The starting design is an antibody Fv that sits across a strand, a loop and the adjoining helix of its target, a nuclear transport factor 2 family protein from Sphaerisporangium.

Target sequence: MDVIERYFQVAQRQDHEGVAACFSEDGVVVDEGRAYRGRPEIQGWREATAGTWTYTVTVLDTEHLGGQEYKAHTLVRGDFPGGEVKLTFRFTLRDGLIARLHIGEQP

Starting design: VH: EVQLVESGGGLVQPGGSLRLSCAASGFTFSSYIIHWVRQSPGKGLEWVARILPKNGDTRYADSVKGRFTISADTSKNTAYLQMNSLRAEDTAIYYCSREKLGGNDYFDYWGQGTLVTVSS VL: DIQMTQSPILLSASVGDRVTITCRASQDIDNLLAWYQQRTNGSPRLLIYSANKLQSGVPSRFSGSRSGTDFTLTISSLQPEDIADYYCQQLLEYPFTFGAGTKVEIK

Predicted starting complex, target first:
Amino acid sequence: MDVIERYFQVAQRQDHEGVAACFSEDGVVVDEGRAYRGRPEIQGWREATAGTWTYTVTVLDTEHLGGQEYKAHTLVRGDFPGGEVKLTFRFTLRDGLIARLHIGEQP
Amino acid sequence: EVQLVESGGGLVQPGGSLRLSCAASGFTFSSYIIHWVRQSPGKGLEWVARILPKNGDTRYADSVKGRFTISADTSKNTAYLQMNSLRAEDTAIYYCSREKLGGNDYFDYWGQGTLVTVSS
Amino acid sequence: DIQMTQSPILLSASVGDRVTITCRASQDIDNLLAWYQQRTNGSPRLLIYSANKLQSGVPSRFSGSRSGTDFTLTISSLQPEDIADYYCQQLLEYPFTFGAGTKVEIK
Repeated sequence: MDVIERYFQVAQRQDHEGVAACFSEDGVVVDEGRAYRGRPEIQGWREATAGTWTYTVTVLDTEHLGGQEYKAHTLVRGDFPGGEVKLTFRFTLRDGLIARLHIGEQP
Repeated sequence: EVQLVESGGGLVQPGGSLRLSCAASGFTFSSYIIHWVRQSPGKGLEWVARILPKNGDTRYADSVKGRFTISADTSKNTAYLQMNSLRAEDTAIYYCSREKLGGNDYFDYWGQGTLVTVSS
Repeated sequence: DIQMTQSPILLSASVGDRVTITCRASQDIDNLLAWYQQRTNGSPRLLIYSANKLQSGVPSRFSGSRSGTDFTLTISSLQPEDIADYYCQQLLEYPFTFGAGTKVEIK
């Protein structure tokens, strides 16, 4: 199972430690103008988000951008304001783990 | 009302030790990363250390690694900075600040600071 | 470590003037930059986060912008209470580094 598929699988079942384990030790998440550096902060980010909102993520499609970079277009639905949002997940992989993840709204 | 109150500063000789406290109120302590930042006339603002109070994970600036230890007591909503083997260049005002996990609030609140003077 | 080069060091202006302070990052930091104000005998106060987003309670005469690795804080009409030191900070990676500061004073 590739690490991108595993990321969405463990995130969907709210396995926050499992999400952090998808990243390299110095992996970075950039989410809406914030950075979370290393597995402990990434786990904390997931725990804080799950404590605030209940939501689901549907992967609409994925594409290989070249090299170790991949993009997933998603639809997020939940109890946050607006109720749904399209988000783009851009992954940079290293040694079978996620070195960087950028999450943002599609332009 | 959000508050961060630093205490424990003072005059200490080189090689000495000092423990700073950062008492937090008005917010959910475990939802934040707690940082120590220091400010000196010659060097300006310098990030020192941070802790995730929920799980105890820590990081340090290279200049303080092995000498300073950051900790937190979530039952008291308080973070601490244990400073050992103090040097003259550690002389500064020490601020604690917060950074919310899962939000857009950078270092949005800072305490009033506590002065540490390391001098013979 | 990421260096933040801030200019000018000293800015003398009249009340009502448009004031511009710049920071340049030594590498790409995305939009992960904050601006702080520090009045004499005060603590830093967050003005701008994510390069261009105004913190709650900060007057609208403050604004931020980004062009690549160059970041700008603008005060559209300087007021007497804006006399302070101003600092930028990058938040992409540890150690979080600050600019050396800009002192704004009345000419």

Numbering is sequential along each chain, and antibody residues are marked heavy or light. CDR-H2 meets the target's helix at Pro40, Glu41 and Glu47, while CDR-H3 follows the target from Gly33 to Arg37, making backbone hydrogen bonds and salt bridges. The light chain covers the target's Val30 and Ala35 and reaches Arg37 and Glu41. All structures and binding outcomes here are computed predictions, not measurements.

We begin with heavy L52H, in CDR-H2, where the leucine rests against the target's Pro40 and Glu41. This mutant is expected to bind far more weakly than the parent sequence. It has no reliable modelled pose; a polar ring is probably a poor substitute for an aliphatic side chain against proline.

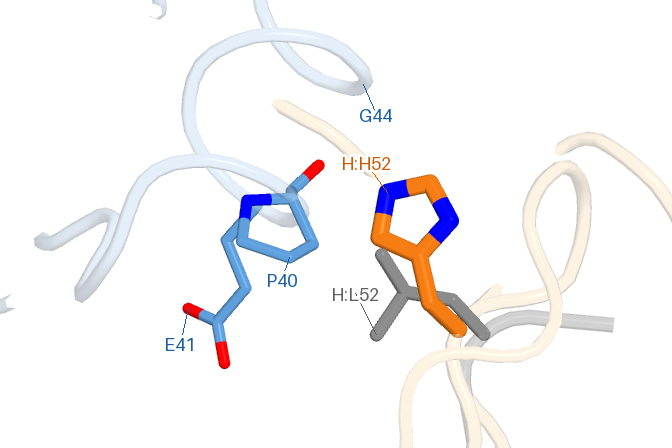
Heavy L52H overlaid on the parent's pose near Pro40, Glu41 and Gly44, with the old side chain gray, the new one orange and target residues blue. Dashes in these pictures mark polar contacts in a single prediction; the text follows the consensus of the predictions, so the two can differ.

Heavy D105S changes a CDR-H3 aspartate that only grazes the target's Arg34. Against the parent sequence, it ranks lower for predicted binding. Its placement becomes uncertain, which so small a contact hardly explains, though the aspartate may offer a favorable charge or support the loop.

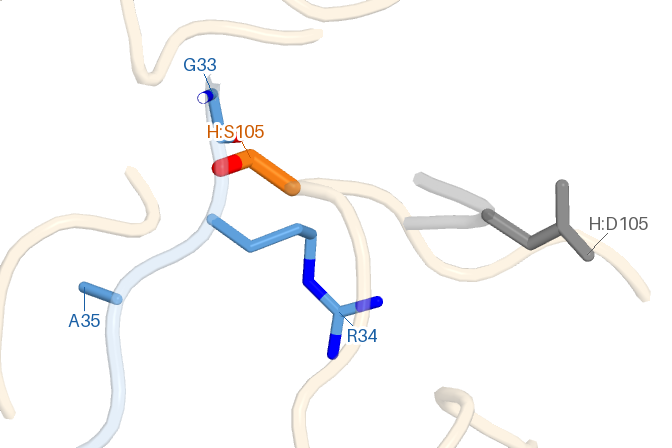
Heavy D105S overlaid on the parent's pose beside the target's Gly33, Arg34 and Ala35.

Light Y94N replaces a CDR-L3 tyrosine that lies against the target's Arg37 and Glu41 and hydrogen-bonds to the glutamate. The mutant is predicted to be a weaker binder than the parent sequence. No dependable pose emerges. Asparagine can donate a hydrogen bond, but likely lacks the reach and surface needed here.

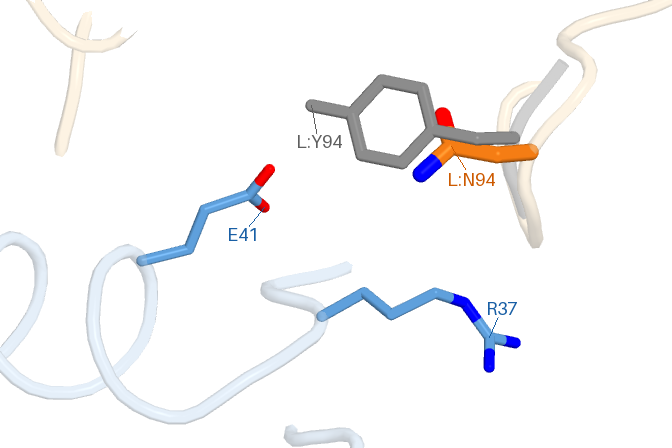
Light Y94N with the target's Arg37 and Glu41.

In the same loop, light L91V shortens a residue that hydrogen-bonds through its backbone to the target's Arg37. We can expect stronger binding than from the parent sequence, and the edit is carried forward. Valine keeps that bond, while heavy Gly102 loses its bond to the target's Tyr36. The contacts do not explain the gain.

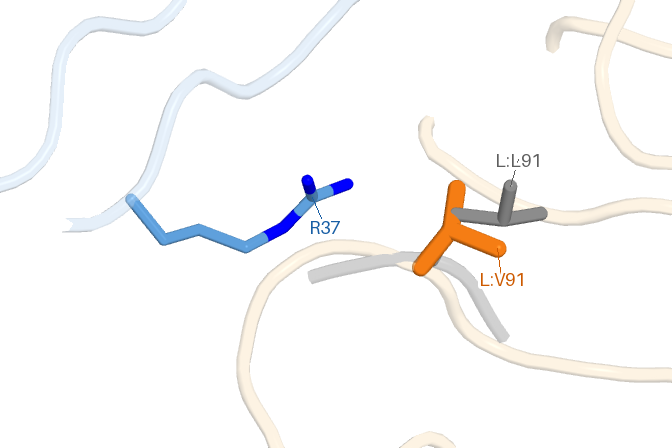
Light L91V beside the target's Arg37.

Heavy R50I removes a CDR-H2 arginine that leans on the target's Glu41 and forms a salt bridge with it. Compared with the parent sequence, now carrying light Val91, it ranks far lower for predicted binding. The model cannot place it with confidence, plausibly because isoleucine offers the carboxylate neither charge nor hydrogen bonds.

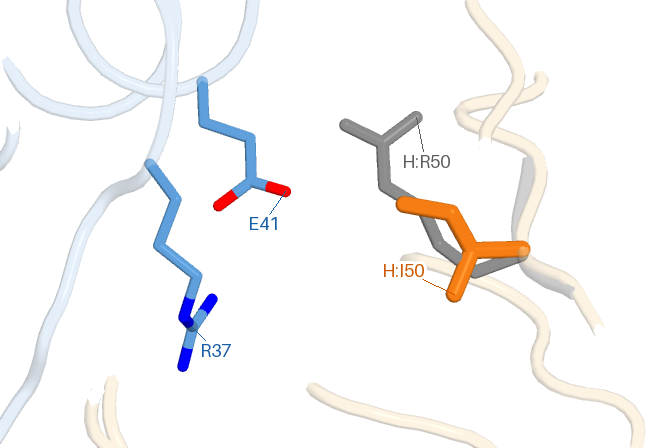
Heavy R50I overlaid on the parent's pose near the target's Arg37 and Glu41.

In CDR-L1, light D30Y replaces an aspartate hydrogen-bonded to the target's His102. The mutant is about the same as the parent sequence in predicted binding, so the aspartate stays. Tyrosine lies against the target's Val30 and His102 and hydrogen-bonds to its Arg100, apparently trading one set of interactions for another of similar worth.

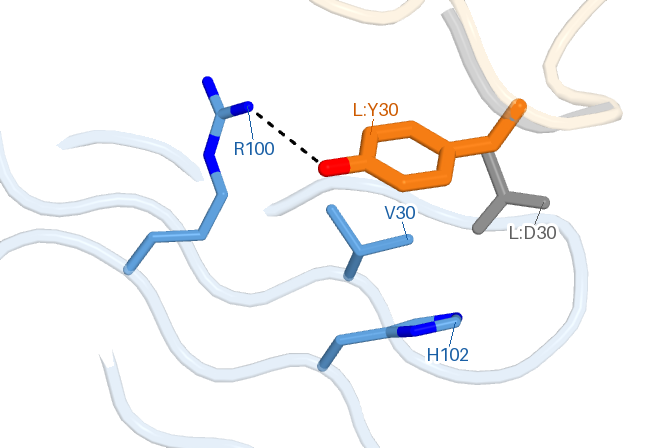
Light D30Y with the target's Val30, Arg100 and His102.

Heavy L52F puts a larger hydrophobic group in place of the leucine on the target's Pro40 and Glu41. It is expected to bind far more weakly than the parent sequence. There is no trustworthy pose. Since both histidine and phenylalanine fare badly, shape seems to matter beyond polarity.

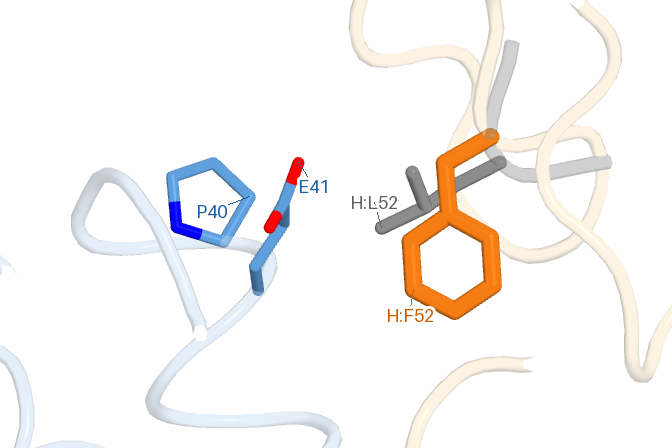
Heavy L52F against the target's Pro40 and Glu41.

Light L92W enlarges a CDR-L3 leucine that only brushes the target's Val28, Val30, Ala35, Arg37 and Arg100. It ranks above the parent sequence for predicted binding and is kept. Tryptophan settles against the target's Val30 and Arg100, and its backbone bonds to Arg37 as light Val91 gives up that role. Heavy Arg59 gains a bond to the target's Arg37 backbone and heavy Gly102 recovers Tyr36, though heavy Glu99 loses its salt bridge to Arg37. The broad ring probably covers a surface that leucine could scarcely reach.

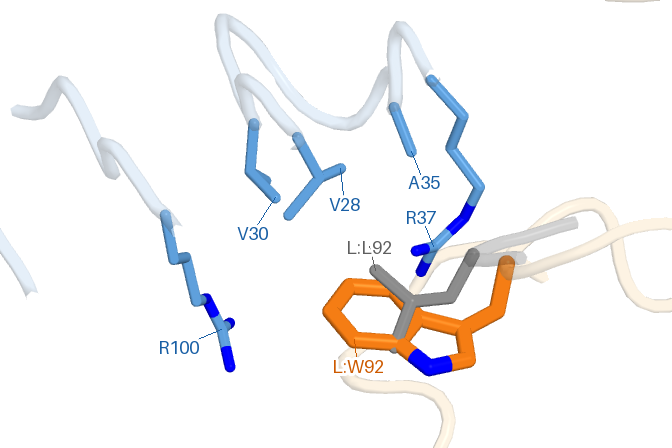
Light L92W among the target's Val28, Val30, Ala35, Arg37 and Arg100.

Heavy Y106S cuts back a CDR-H3 tyrosine that hydrogen-bonds to the backbone of the target's Gly33. The mutant is predicted to be a far weaker binder than the parent sequence. Its pose is unresolved. Serine retains a hydroxyl, but likely cannot deliver it to the target's loop without the ring.

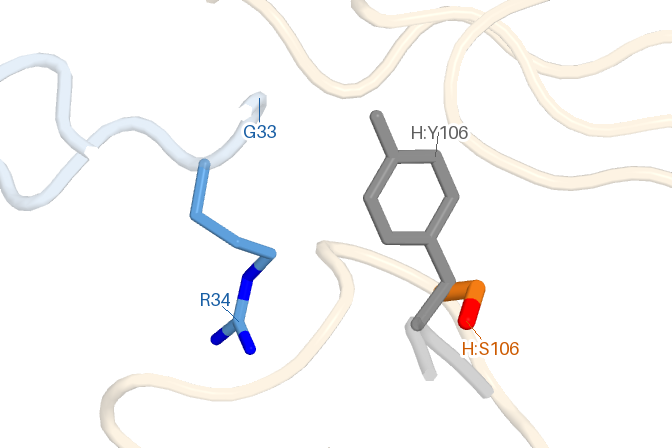
Heavy Y106S overlaid on the parent's pose near the target's Gly33 and Arg34.

Heavy L52V trims the leucine, which in the current parent sequence contacts the target's Glu41. We can expect far weaker binding than from that parent. Again the model finds no secure placement. With two rings and a shorter branched side chain all disfavored, the position appears to need leucine's particular length and shape.

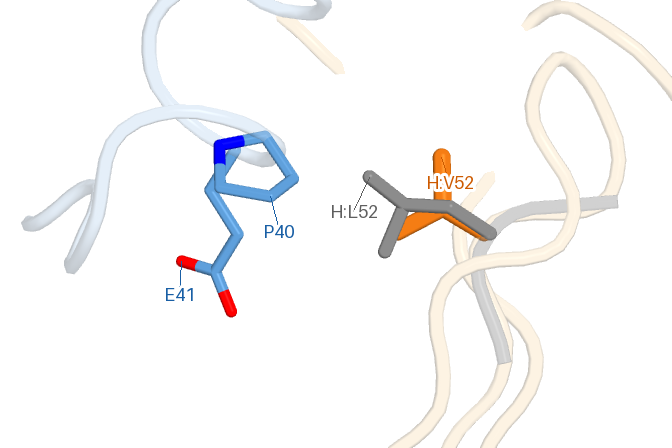
Heavy L52V beside the target's Pro40 and Glu41.

Light Y94N comes up again, now alongside light Val91 and Trp92, with the tyrosine touching and hydrogen-bonding to the target's Glu41. It ranks far below the parent sequence for predicted binding and yields no convincing pose. The penalty is larger than before, suggesting that the reworked CDR-L3 still depends on the tyrosine's reach.

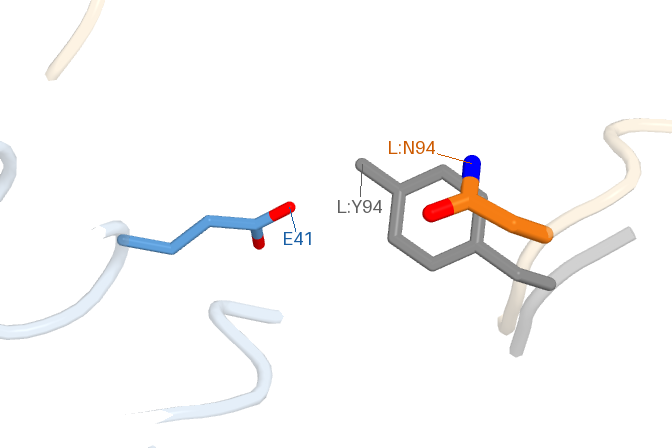
Light Y94N near the target's Glu41.

Light L32I moves the branch point of a CDR-L1 leucine lying over the target's Gly33, Arg34 and Ala35. The mutant is predicted to be a stronger binder than the parent sequence and takes its place. Isoleucine holds the target's Gly33 and Arg34, while heavy Glu99 loses some packing against Arg34. No new contact accounts for the gain; a subtly better fit is possible.

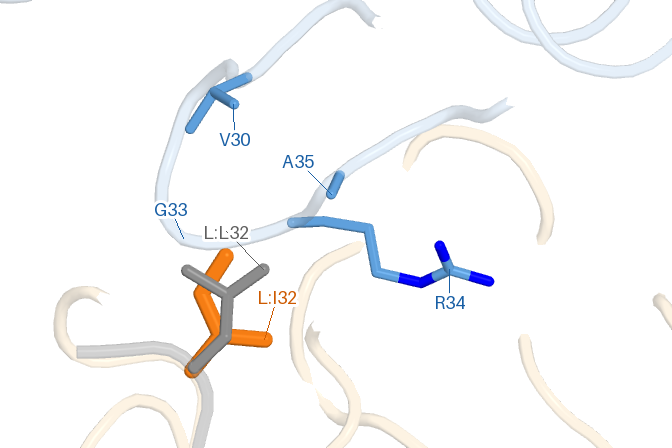
Light L32I with the target's Val30, Gly33, Arg34 and Ala35.

Heavy R59A removes a CDR-H2 arginine that bonds to the target's Arg37 backbone and pairs with its Glu41. It is predicted to bind more weakly than the parent sequence. Alanine makes no lasting contact, and a new salt bridge from light Glu93 to the target's Arg37 seems insufficient to replace what the long, charged side chain supplied.

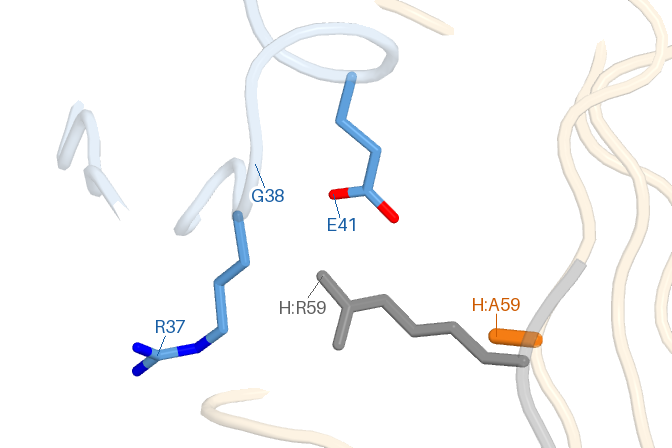
Heavy R59A near the target's Arg37, Gly38 and Glu41.

Light W92Y exchanges the ring covering the target's Val30, Ala35 and Arg100, at a position whose backbone bonds to Arg37. It ranks about level with the parent sequence for predicted binding, so tryptophan remains. Tyrosine keeps the backbone bond and hydrogen-bonds to the target's Arg100, while light Glu93 pairs with Arg37. These polar gains may offset the lost packing.

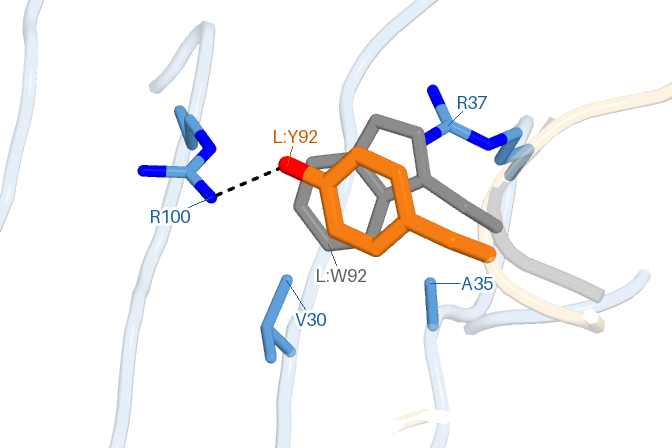
Light W92Y with the target's Val30, Ala35, Arg37 and Arg100.

Light I32K introduces a charge where isoleucine contacts the target's Gly33 and Arg34. The mutant is predicted to be a far weaker binder than the parent sequence. It cannot be placed reliably, likely because lysine brings a positive charge next to that arginine, in a spot suited to leucine or isoleucine.

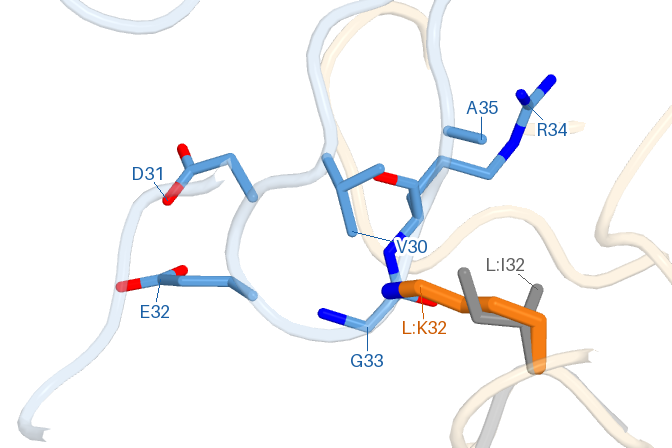
Light I32K overlaid on the parent's pose along the target's Val30 to Ala35.

Heavy N55F replaces a CDR-H2 asparagine that just skims the target's Pro40. We can expect stronger binding than from the parent sequence, and the edit is carried forward. Phenylalanine lies against the target's Pro40 and Gln43. That added surface apparently outweighs losses elsewhere: heavy Arg59 gives up its salt bridge to the target's Glu41, heavy Arg50 its packing there, and heavy Leu101 its contact with Tyr36.

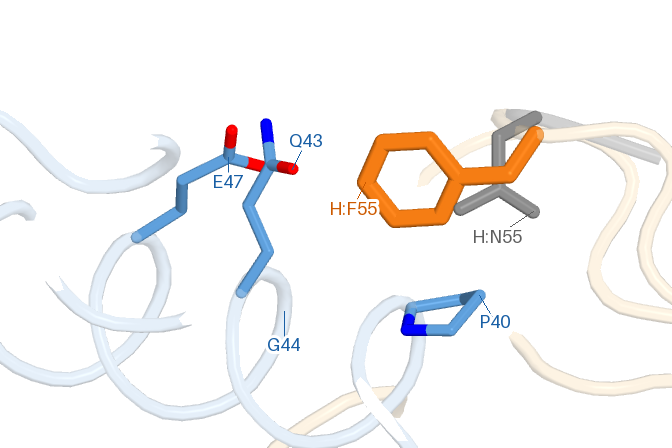
Heavy N55F beside the target's Pro40, Gln43, Gly44 and Glu47.

Heavy Y106R changes the tyrosine that bonds to the target's Gly33 backbone and now also rests on Arg34. It ranks below the parent sequence for predicted binding. Arginine makes only glancing contact with either residue. Despite some gains nearby, heavy Gly102 and Gly103 lose their bonds to the target's Tyr36, and heavy Asn104 its bond to Glu32. Taken with the serine result, this suggests that the tyrosine helps seat CDR-H3.

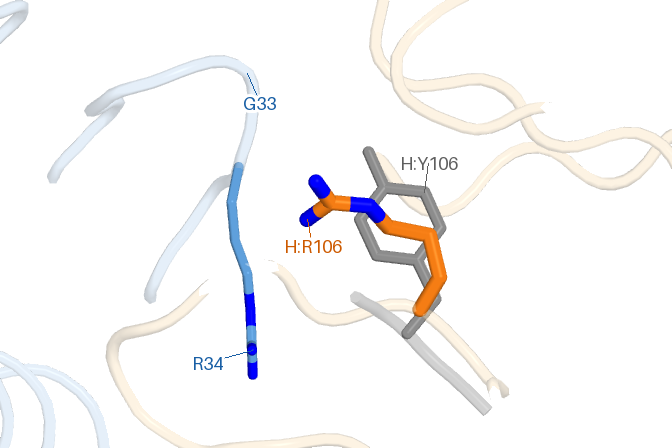
Heavy Y106R with the target's Gly33 and Arg34.

Heavy F55I puts an aliphatic side chain in place of the ring on the target's Pro40 and Gln43. The mutant is predicted to be a far weaker binder than the parent sequence. Isoleucine keeps the target's Pro40 but loses Gln43, although heavy Arg50 and Arg59 recover their lost contacts with Glu41. The flat ring probably suits this helix surface better, but one lost contact hardly explains so large a drop.

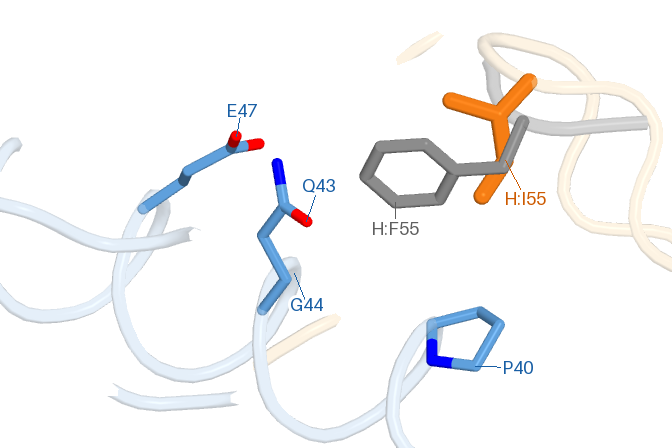
Heavy F55I near the target's Pro40, Gln43, Gly44 and Glu47.

The best design overall carries light L91V, L92W and L32I together with heavy N55F. It ranks far above the start for predicted binding, with a confidently modelled interface.

Final design: VH: EVQLVESGGGLVQPGGSLRLSCAASGFTFSSYIIHWVRQSPGKGLEWVARILPKFGDTRYADSVKGRFTISADTSKNTAYLQMNSLRAEDTAIYYCSREKLGGNDYFDYWGQGTLVTVSS VL: DIQMTQSPILLSASVGDRVTITCRASQDIDNILAWYQQRTNGSPRLLIYSANKLQSGVPSRFSGSRSGTDFTLTISSLQPEDIADYYCQQVWEYPFTFGAGTKVEIK

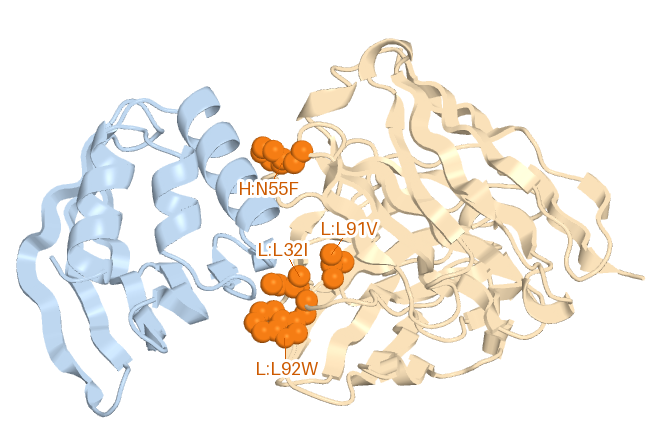
The final complex, with the target pale blue, the binder pale orange and side chains that differ from the start as orange spheres.

On the target's helix, the predictions favor a positive charge and hydrogen-bond donors long enough to reach Glu41 and the nearby Arg37 backbone, supplied by heavy Arg50, heavy Arg59 and light Tyr94. Beside them, the target's Pro40 wants closely fitted hydrophobic cover: leucine at heavy 52, and an aromatic ring at heavy 55 that extends to Gln43.

Along the target's loop and strand, they favor tyrosine at heavy 106 for Gly33 and Arg34, isoleucine at light 32, valine at light 91, and tryptophan or tyrosine at light 92, near the target's Val30 and Arg100. Heavy Asp105 is worth keeping despite its slight contact, while light 30 accepts aspartate or tyrosine. The CDR-H3 backbone bonds to the target's Tyr36 and the salt bridges from heavy Glu99 to Arg34 and heavy Lys54 to Glu47 also feature in the final model, though those antibody residues were not varied.

The predictions argue against shortening the side chains that reach the target's Glu41 or Gly33, putting a ring or valine at heavy 52 or isoleucine at heavy 55, and bringing a positive charge toward the target's Arg34 from light 32 or heavy 106.